# Side-chain requirements of a minibinder against a Campylobacter DUF493 domain protein

The binder covered a surface of the Campylobacter DUF493 domain protein formed mainly by β-strands, where hydrophobic side chains lay among serines, a histidine and several lysines.

Target sequence: MTEICDFNNKKPEIIYPIFWEYKVIFDSLSDEKSIIKECVGDREYKLQSSHTSKNAKFKSFNLSVLVNNNTERLELFTLLKKHSKFVL

Starting design, a helical minibinder of 68 residues: SLKDMEELNEFFINILREVIHDQKAAGISKKEIDRRVRTDVNQLAKEFAKEPVDWDFVLREWKRILNQ

A model of the two together, with the target as the first chain:
């Protein structure tokens, strides 16, 4: 039975639409609000500051975006990564 | 400096702790969270290679938190 062999390969399925959480890291001088607004476009989102490194070198944000499918979620991840220091 | 390292360690630990919280709330298994975090830490270490971060310590703290 193939089901017996799947114990180590379980992957959760995402049920869409969903607010997906991105953790976005910027250099401290970035205009994160403008960058994120352009990346998310017309999508519903919430942006909250999260952490700042001491000496204000980096800042992190929690970005919650309503996404409709895997393609949209992954395309937004790629776009955010291109325009920030790092996305998780 | 040692102070700079400790503060950057804490910055990344706190971000990763939020990732655990969010992924647990989304129903992702502990085993899969561990796999994803290891990948994330490797990528962070490459991107922030010039910064004074103890990535072995950051990973150990994160795994400890995950297993609690």
């Amino acid at each position: 039975m193939t089901e017996i062999c799947d114990f180590n390969n379980k992957k959760p399925e995402i049920i869409y639409p969903i607010f997906w959480e991105y953790k976005v890291i910027f250099d401290s001088l970035s205009d994160e609000k403008s960058i994120i607004k352009e990346c998310v476009g017309d999508r519903e989102y919430k942006l909250q500051s999260s952490h700042t490194s001491k000496n204000a070198k980096f800042k992190s944000f929690n970005l919650s975006v309503l996404v409709n499918n895997n393609t949209e979620r992954l395309e937004l991840f790629t776009l955010l990564k291109k325009h920030s220091k790092f996305v998780l | 400096s040692l102070k700079d390292m400790e503060e950057l360690n804490e910055f990344f630990i706190n971000i990763l702790r939020e990732v655990i919280h969010d992924q647990k709330a989304a129903g992702i298994s502990k085993k899969e969270i561990d796999r994803r975090v290891r990948t994330d830490v490797n990528q962070l270490a490459k991107e922030f290679a010039k910064e004074p971060v103890d990535w072995d310590f950051v990973l150990r703290e994160w795994k400890r938190i995950l297993n609690q």

Helix 1 of the binder crossed target Lys23, Ile25 and the stretch from Ser50 to Ser60, while helix 2 lay over target Lys85, Phe86 and Leu88. All structures and outcomes described here were computed, and binding was never measured. Each mutant was built on the running best, initially the starting design, and compared with it. Target residues are identified as such; all others belong to the binder.

## Asn14Arg and Glu47Asp

The Asn14Arg/Glu47Asp mutant performed about as well as the starting design in silico and was not retained. Arg14 in helix 1 rested against target His51, as asparagine had. In helix 2, the shorter Asp47 kept contact with target Phe86 but lost the salt bridge to target Lys85, suggesting that this bridge was dispensable.

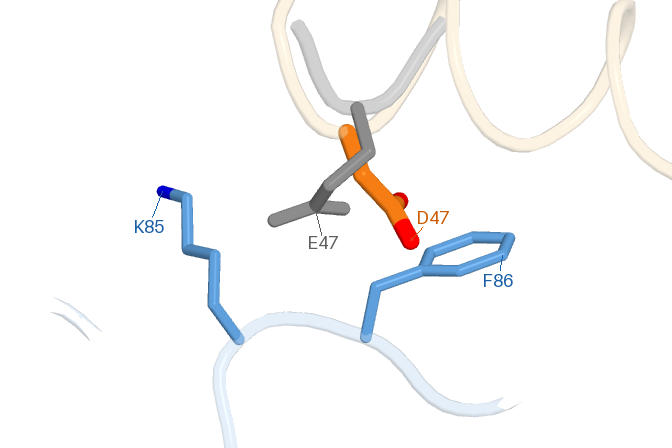
Glu47Asp beside target Lys85 and Phe86, with the old side chain in gray, the new one in orange and target residues in blue. Here and below, any dashes link polar atoms that lie close in one sampled model; a bond that most other predictions lack is treated as absent in the text.

## Asn14Ser and Phe48Met

Combining Asn14Ser with Phe48Met gave a mutant that underperformed severely in silico. Asn14 had touched target His51, and Phe48 in helix 2 had nestled against target Phe58, Lys85 and Phe86. The mutant could not be placed reliably on the target, so loss of aromatic packing remained only a plausible explanation.

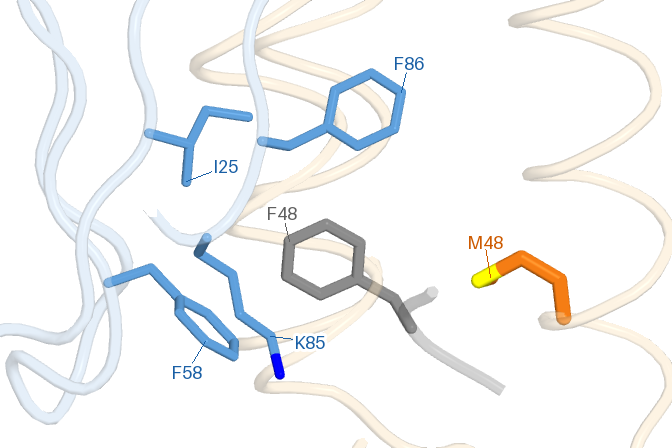
Phe48Met, with the mutant superimposed on the earlier pose, near target Ile25, Phe58, Lys85 and Phe86.

## Lys31Leu and Phe48Glu

With Lys31Leu and Phe48Glu, the design underperformed by a wide margin. Position 31 in helix 2 made no consistent target contact in either form. Glu48 gave up the ring's packing and only grazed target Lys81, while the binder shifted and lost other contacts. A carboxylate was probably ill suited to lying between two target phenylalanines.

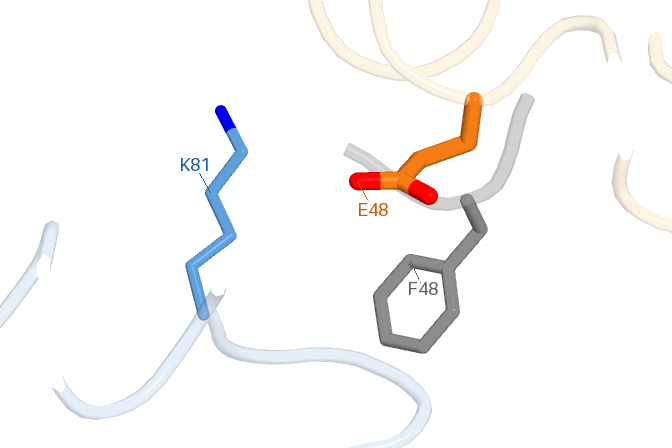
Phe48Glu near target Lys81, with the old binder superimposed on the new pose.

## Asp22Asn and Glu51Ile

The mutant carrying Asp22Asn and Glu51Ile underperformed the running best in silico. Asn22 in helix 1 lost the salt bridge to target Lys23. Ile51, in the loop after helix 2, kept contact with target Phe58 but could not pair with target Lys57 as glutamate had. Either lost charge could have been responsible.

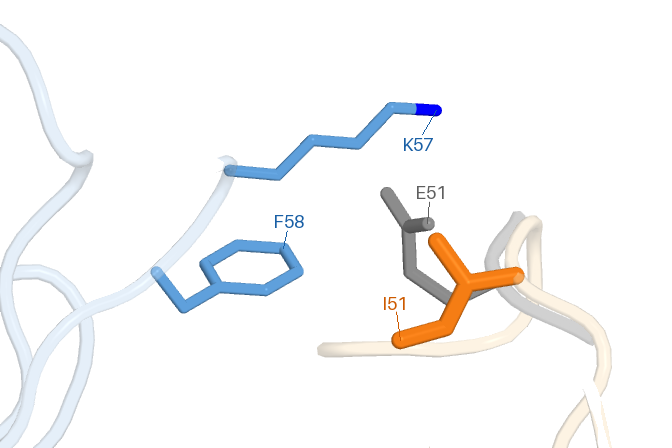
Glu51Ile beside target Lys57 and Phe58.

## Glu18Tyr and Leu44Val

Introducing Glu18Tyr and Leu44Val caused the design to underperform. Glu18 in helix 1 had hydrogen-bonded to target Ser50 and His51, whereas the bulky tyrosine merely brushed target Lys23 and Ser50. Position 44 in helix 2 still met target Phe86, making the lost hydrogen bonds the likelier cause.

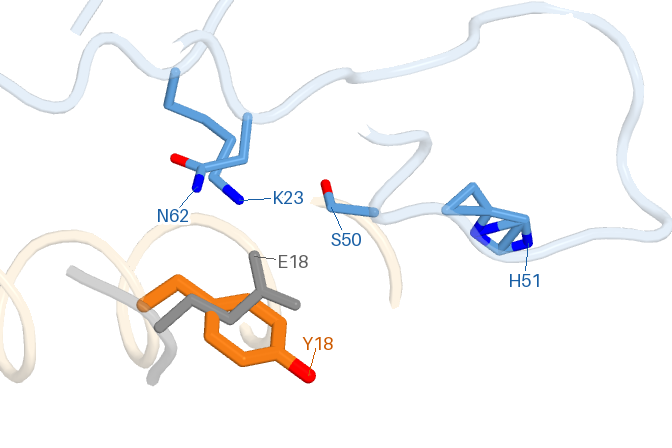
Glu18Tyr among target Lys23, Ser50, His51 and Asn62.

## Phe11Met and Glu18Gln

Phe11Met paired with Glu18Gln underperformed in silico. Met11 in helix 1 preserved most of the ring's broad packing, though not with target Thr52, and Gln18 bonded to target Ser50 and Asn62 but left target His51. The binder moved, and Val19 and Asp40 lost target Leu88. The effects of the two mutations could not be separated.

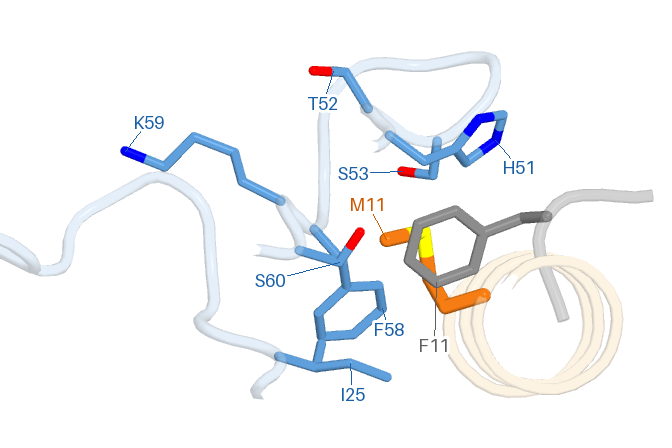
Phe11Met against target Ile25, His51, Thr52, Ser53, Phe58, Lys59 and Ser60.

## Glu18Asp and Glu47Ala

The Glu18Asp/Glu47Ala mutant outperformed the starting design in silico and became the running best. Asp18 kept a hydrogen bond to target His51, while Ala47 stayed against target Phe86 without the bridge to target Lys85. Elsewhere, Glu7 gained hydrogen bonds to target Asn55. The shorter acid may have seated helix 1 better, or alanine may have stabilized helix 2.

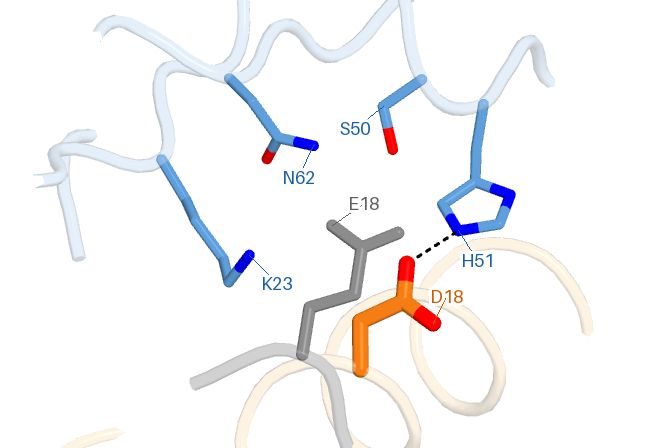
Glu18Asp among target Lys23, Ser50, His51 and Asn62.

## Phe12Tyr and Asp18Leu

Together, Phe12Tyr and Asp18Leu greatly underperformed the new running best. Phe12 in helix 1 had only skimmed target Ile25, whereas Asp18 had made a hydrogen bond to target His51 that a leucine side chain cannot form. That loss was a possible cause, but no dependable complex was predicted.

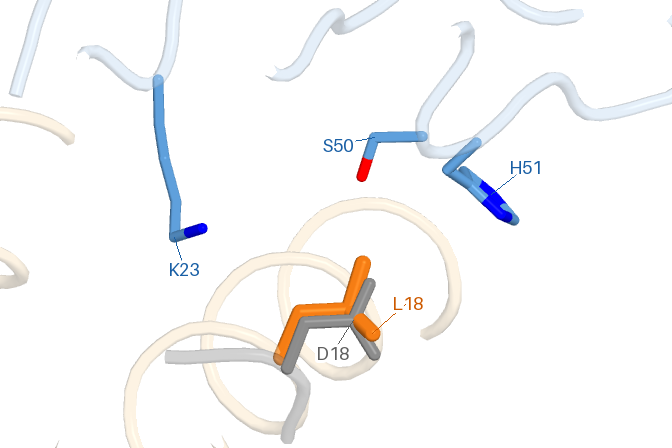
Asp18Leu near target Lys23, Ser50 and His51.

## Phe11Thr and Ala47Leu

The design bearing Phe11Thr and Ala47Leu underperformed heavily in silico. Of the broad patch covered by Phe11, the small threonine reached only target Ile25 and Phe58. The binder shifted, Leu47 met target Lys81 instead of Phe86, and Asp22 lost its salt bridge. This was consistent with the ring anchoring helix 1.

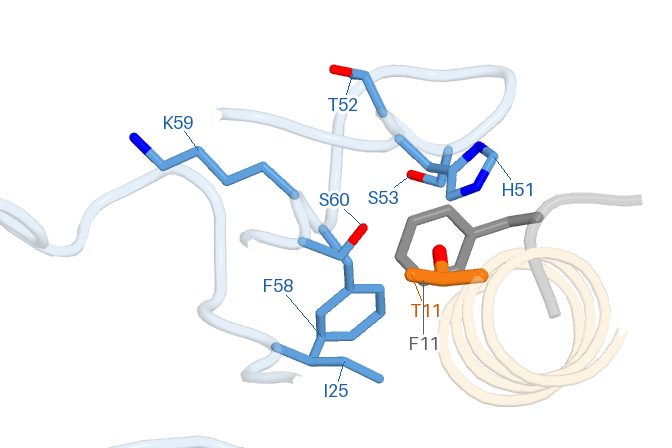
Phe11Thr against target Ile25, Phe58 and neighbouring residues.

## Ile15Phe and Asp40Ile

With Ile15Phe and Asp40Ile, the design outperformed the running best in silico, and both mutations were carried forward. Phe15 in helix 1 kept target Ile25 and Ser60, left target His51 and reached target Lys23 and Phe86. Ile40 in helix 2 retained target Leu88 and added target Phe7, which Arg36 now also touched. A nonpolar side chain probably suited these two neighbours better than aspartate, although neither mutation was tested alone.

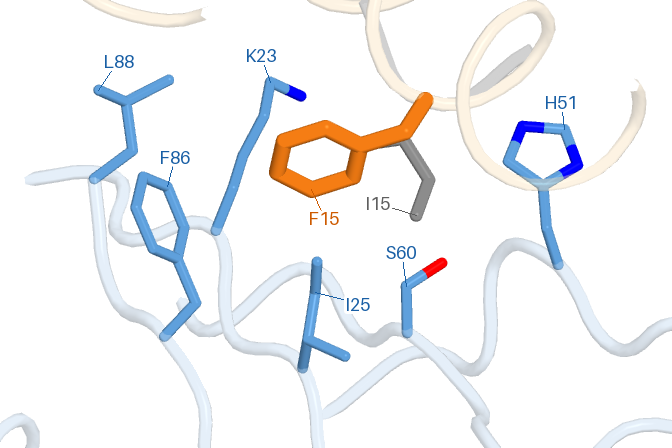
Ile15Phe among target Lys23, Ile25, His51, Ser60, Phe86 and Leu88.

## Asp18Glu and Arg36Lys

Asp18Glu and Arg36Lys left performance essentially unchanged and were not kept. Glu18 still hydrogen-bonded to target His51, suggesting that either acid could serve. In helix 2, Lys36 lost the arginine's packing on target Phe7 but also its closeness to the like-charged target Lys11, changes that may have offset each other.

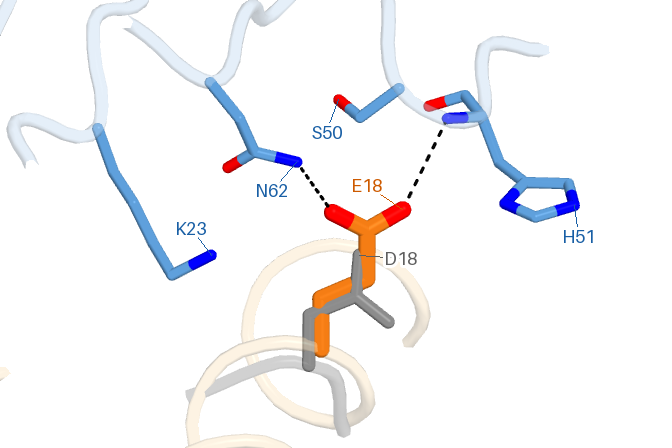
Asp18Glu among target Lys23, Ser50, His51 and Asn62.

## Lys3Leu and Arg35Leu

The Lys3Leu/Arg35Leu mutant roughly matched the running best, which stayed in place. Lys3 in helix 1 had no persistent target contact, and Arg35 in helix 2 only grazed target Phe7. Neither leucine engaged the target, in keeping with the neutral result.

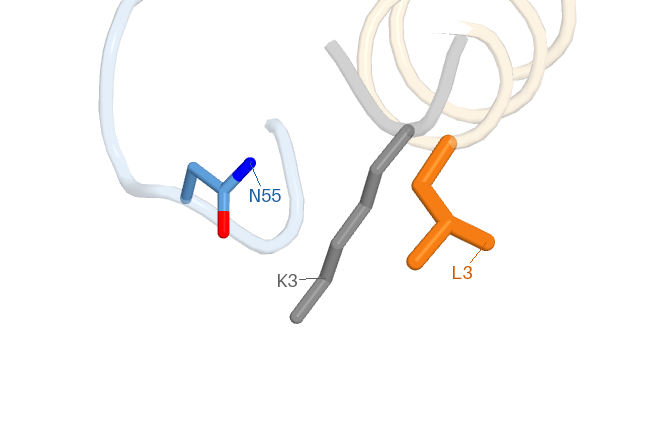
Lys3Leu shown with target Asn55.

## Ile40Thr and Ala47Arg

Ile40Thr with Ala47Arg made little difference in silico and was set aside. Thr40 held target Leu88 and exchanged target Phe7 for Phe86. Where alanine had made only glancing contact, Arg47 lay against target Lys85 and Phe86 and bonded to the lysine's backbone, though it brought two positive charges together. Gains and losses may have balanced.

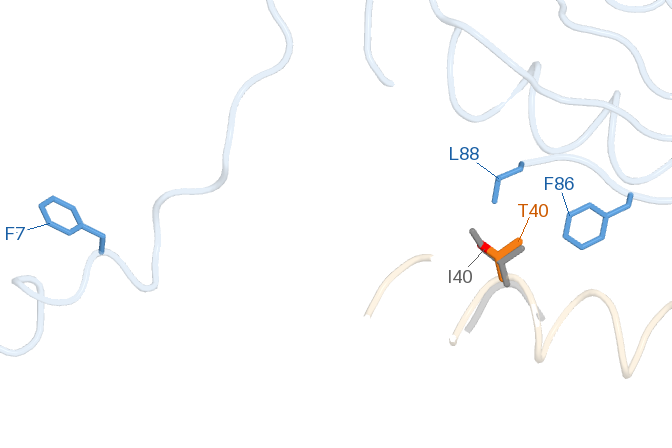
Ile40Thr near target Phe7, Phe86 and Leu88.

## Asp18Val and Leu44Lys

Adding Asp18Val and Leu44Lys made the design underperform by a large margin. In the running best, Asp18 hydrogen-bonded to target Ser50 and His51, which the valine side chain could not do. Lys44 still lay on target Phe86 but placed a charge at a hydrophobic contact. Both changes may have contributed.

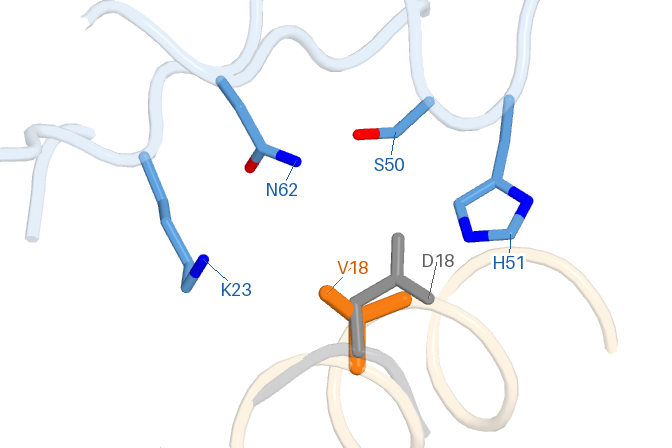
Asp18Val among target Lys23, Ser50, His51 and Asn62.

## Asp22Pro and Leu44Phe

The mutant with Asp22Pro and Leu44Phe was about level with the running best and did not replace it. Proline lost the salt bridge to target Lys23, while Phe44 took over the leucine's contact with target Phe86. The bridge therefore appeared nonessential in this background.

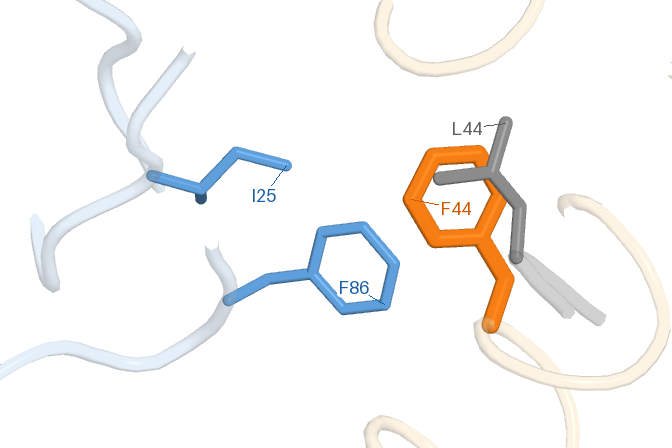
Leu44Phe near target Ile25 and Phe86.

## Phe12Met and Asp22Ser

Phe12Met and Asp22Ser brought no appreciable change in silico and were not adopted. Met12 lost only a marginal contact with target Ile25. Ser22 replaced the salt bridge to target Lys23 with a hydrogen bond, again suggesting latitude at this position.

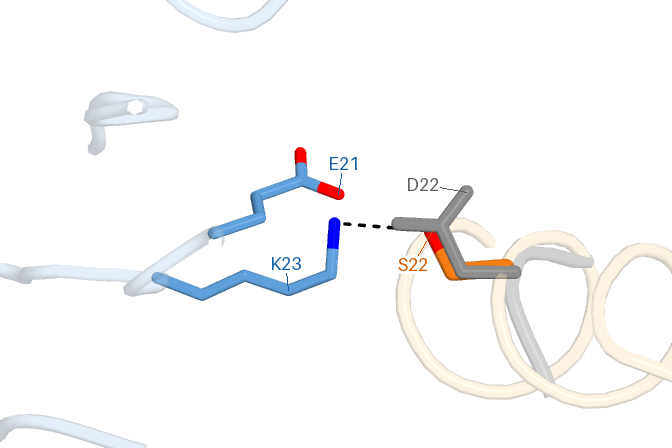
Asp22Ser beside target Glu21 and Lys23.

## Arg36Lys and Arg64Lys

The Arg36Lys/Arg64Lys mutant performed on a par with the running best, which was retained. Position 64 in helix 3 had no stable target contact before or after. Positions 36, 39 and 40 all lost their packing on target Phe7, so that contact was either of modest value or offset by reduced repulsion from target Lys11.

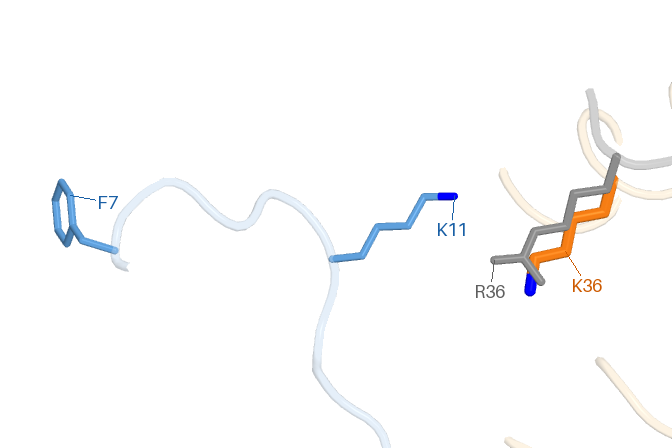
Arg36Lys near target Phe7 and Lys11.

## Glu7Ala and Phe15Ile

Combining Glu7Ala with Phe15Ile gave a mutant that outperformed the running best in silico and replaced it. Ala7 in helix 1 gave up a hydrogen bond to the backbone of target Asn55 but fitted against both target Lys54 and Asn55. Asp4 regained its bond to target Asn55, Glu10 reached target Lys54, and Thr39 met target Glu3. The restored Ile15 touched only target Ile25 and Ser60. A small, helix-favoring alanine may have suited the target loop, although its contribution was not isolated.

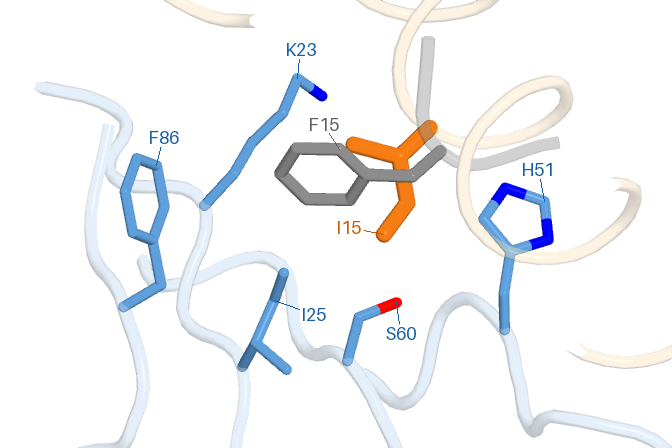
Phe15Ile among target Lys23, Ile25, His51, Ser60 and Phe86.

## Phe11Glu and Ile40Thr

Phe11Glu together with Ile40Thr underperformed sharply in silico. Glu11 formed hydrogen bonds to target Ser53 and Ser60 in place of the ring's extensive packing, and Thr40 kept target Leu88 but lost target Ile4 and Phe7. Since Ile40Thr had been tolerated in another mutant, Phe11Glu was the more probable cause.

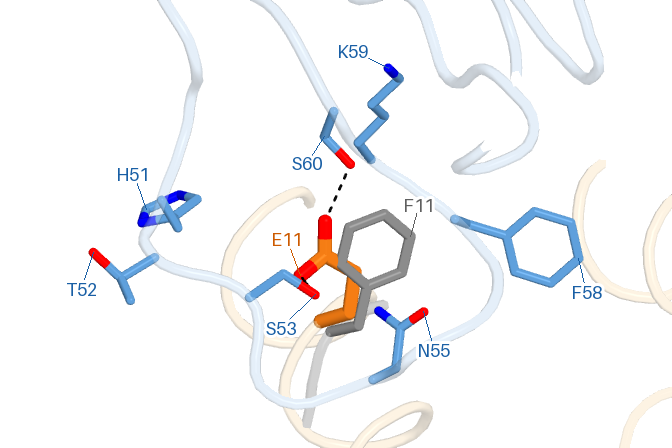
Phe11Glu against target Ser53, Phe58, Ser60 and neighbouring residues.

## Glu7Ala, Glu18Asp, Asp40Ile and Glu47Ala combined

The best design overall was the Glu7Ala/Phe15Ile mutant, which differed from the start by Glu7Ala, Glu18Asp, Asp40Ile and Glu47Ala. It far outperformed the starting design in silico, and its interface was predicted with confidence.

Final sequence: SLKDMEALNEFFINILRDVIHDQKAAGISKKEIDRRVRTIVNQLAKAFAKEPVDWDFVLREWKRILNQ

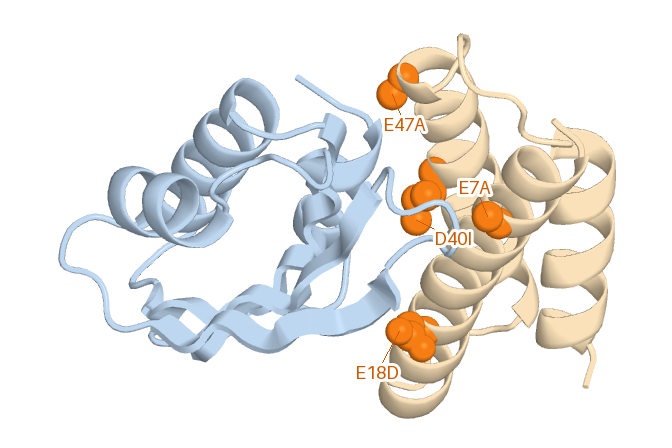
The final complex, with the target in pale blue, the binder in pale orange and side chains that differ from the start as orange spheres.

## What the target required of a binder

The predictions favored two aromatic anchors: Phe11, spread over target Ile25, His51, Phe58 and their neighbours, and Phe48, set against target Ile25, Phe58, Lys85 and Phe86. They also favored an acid at position 18, aspartate or glutamate, able to hydrogen-bond to target His51. Every mutant that replaced either ring or removed this acid underperformed, although mutations always came in pairs and individual roles remained inferences.

Around this core, the preferred design had aliphatic side chains at positions 15, 40 and 44, facing target Ile25, Leu88 and Phe86 respectively, and alanines at positions 7 and 47. Its Glu10, Asp22 and Glu51 paired with target lysines, but salt bridges were not uniformly important: those from positions 22 and 47 could be lost without evident penalty, whereas Glu51 was removed only in a mutant that underperformed. The predictions argued chiefly against small, flexible or charged replacements for the anchors, uncharged residues at position 18 and, less certainly, a charge at position 44.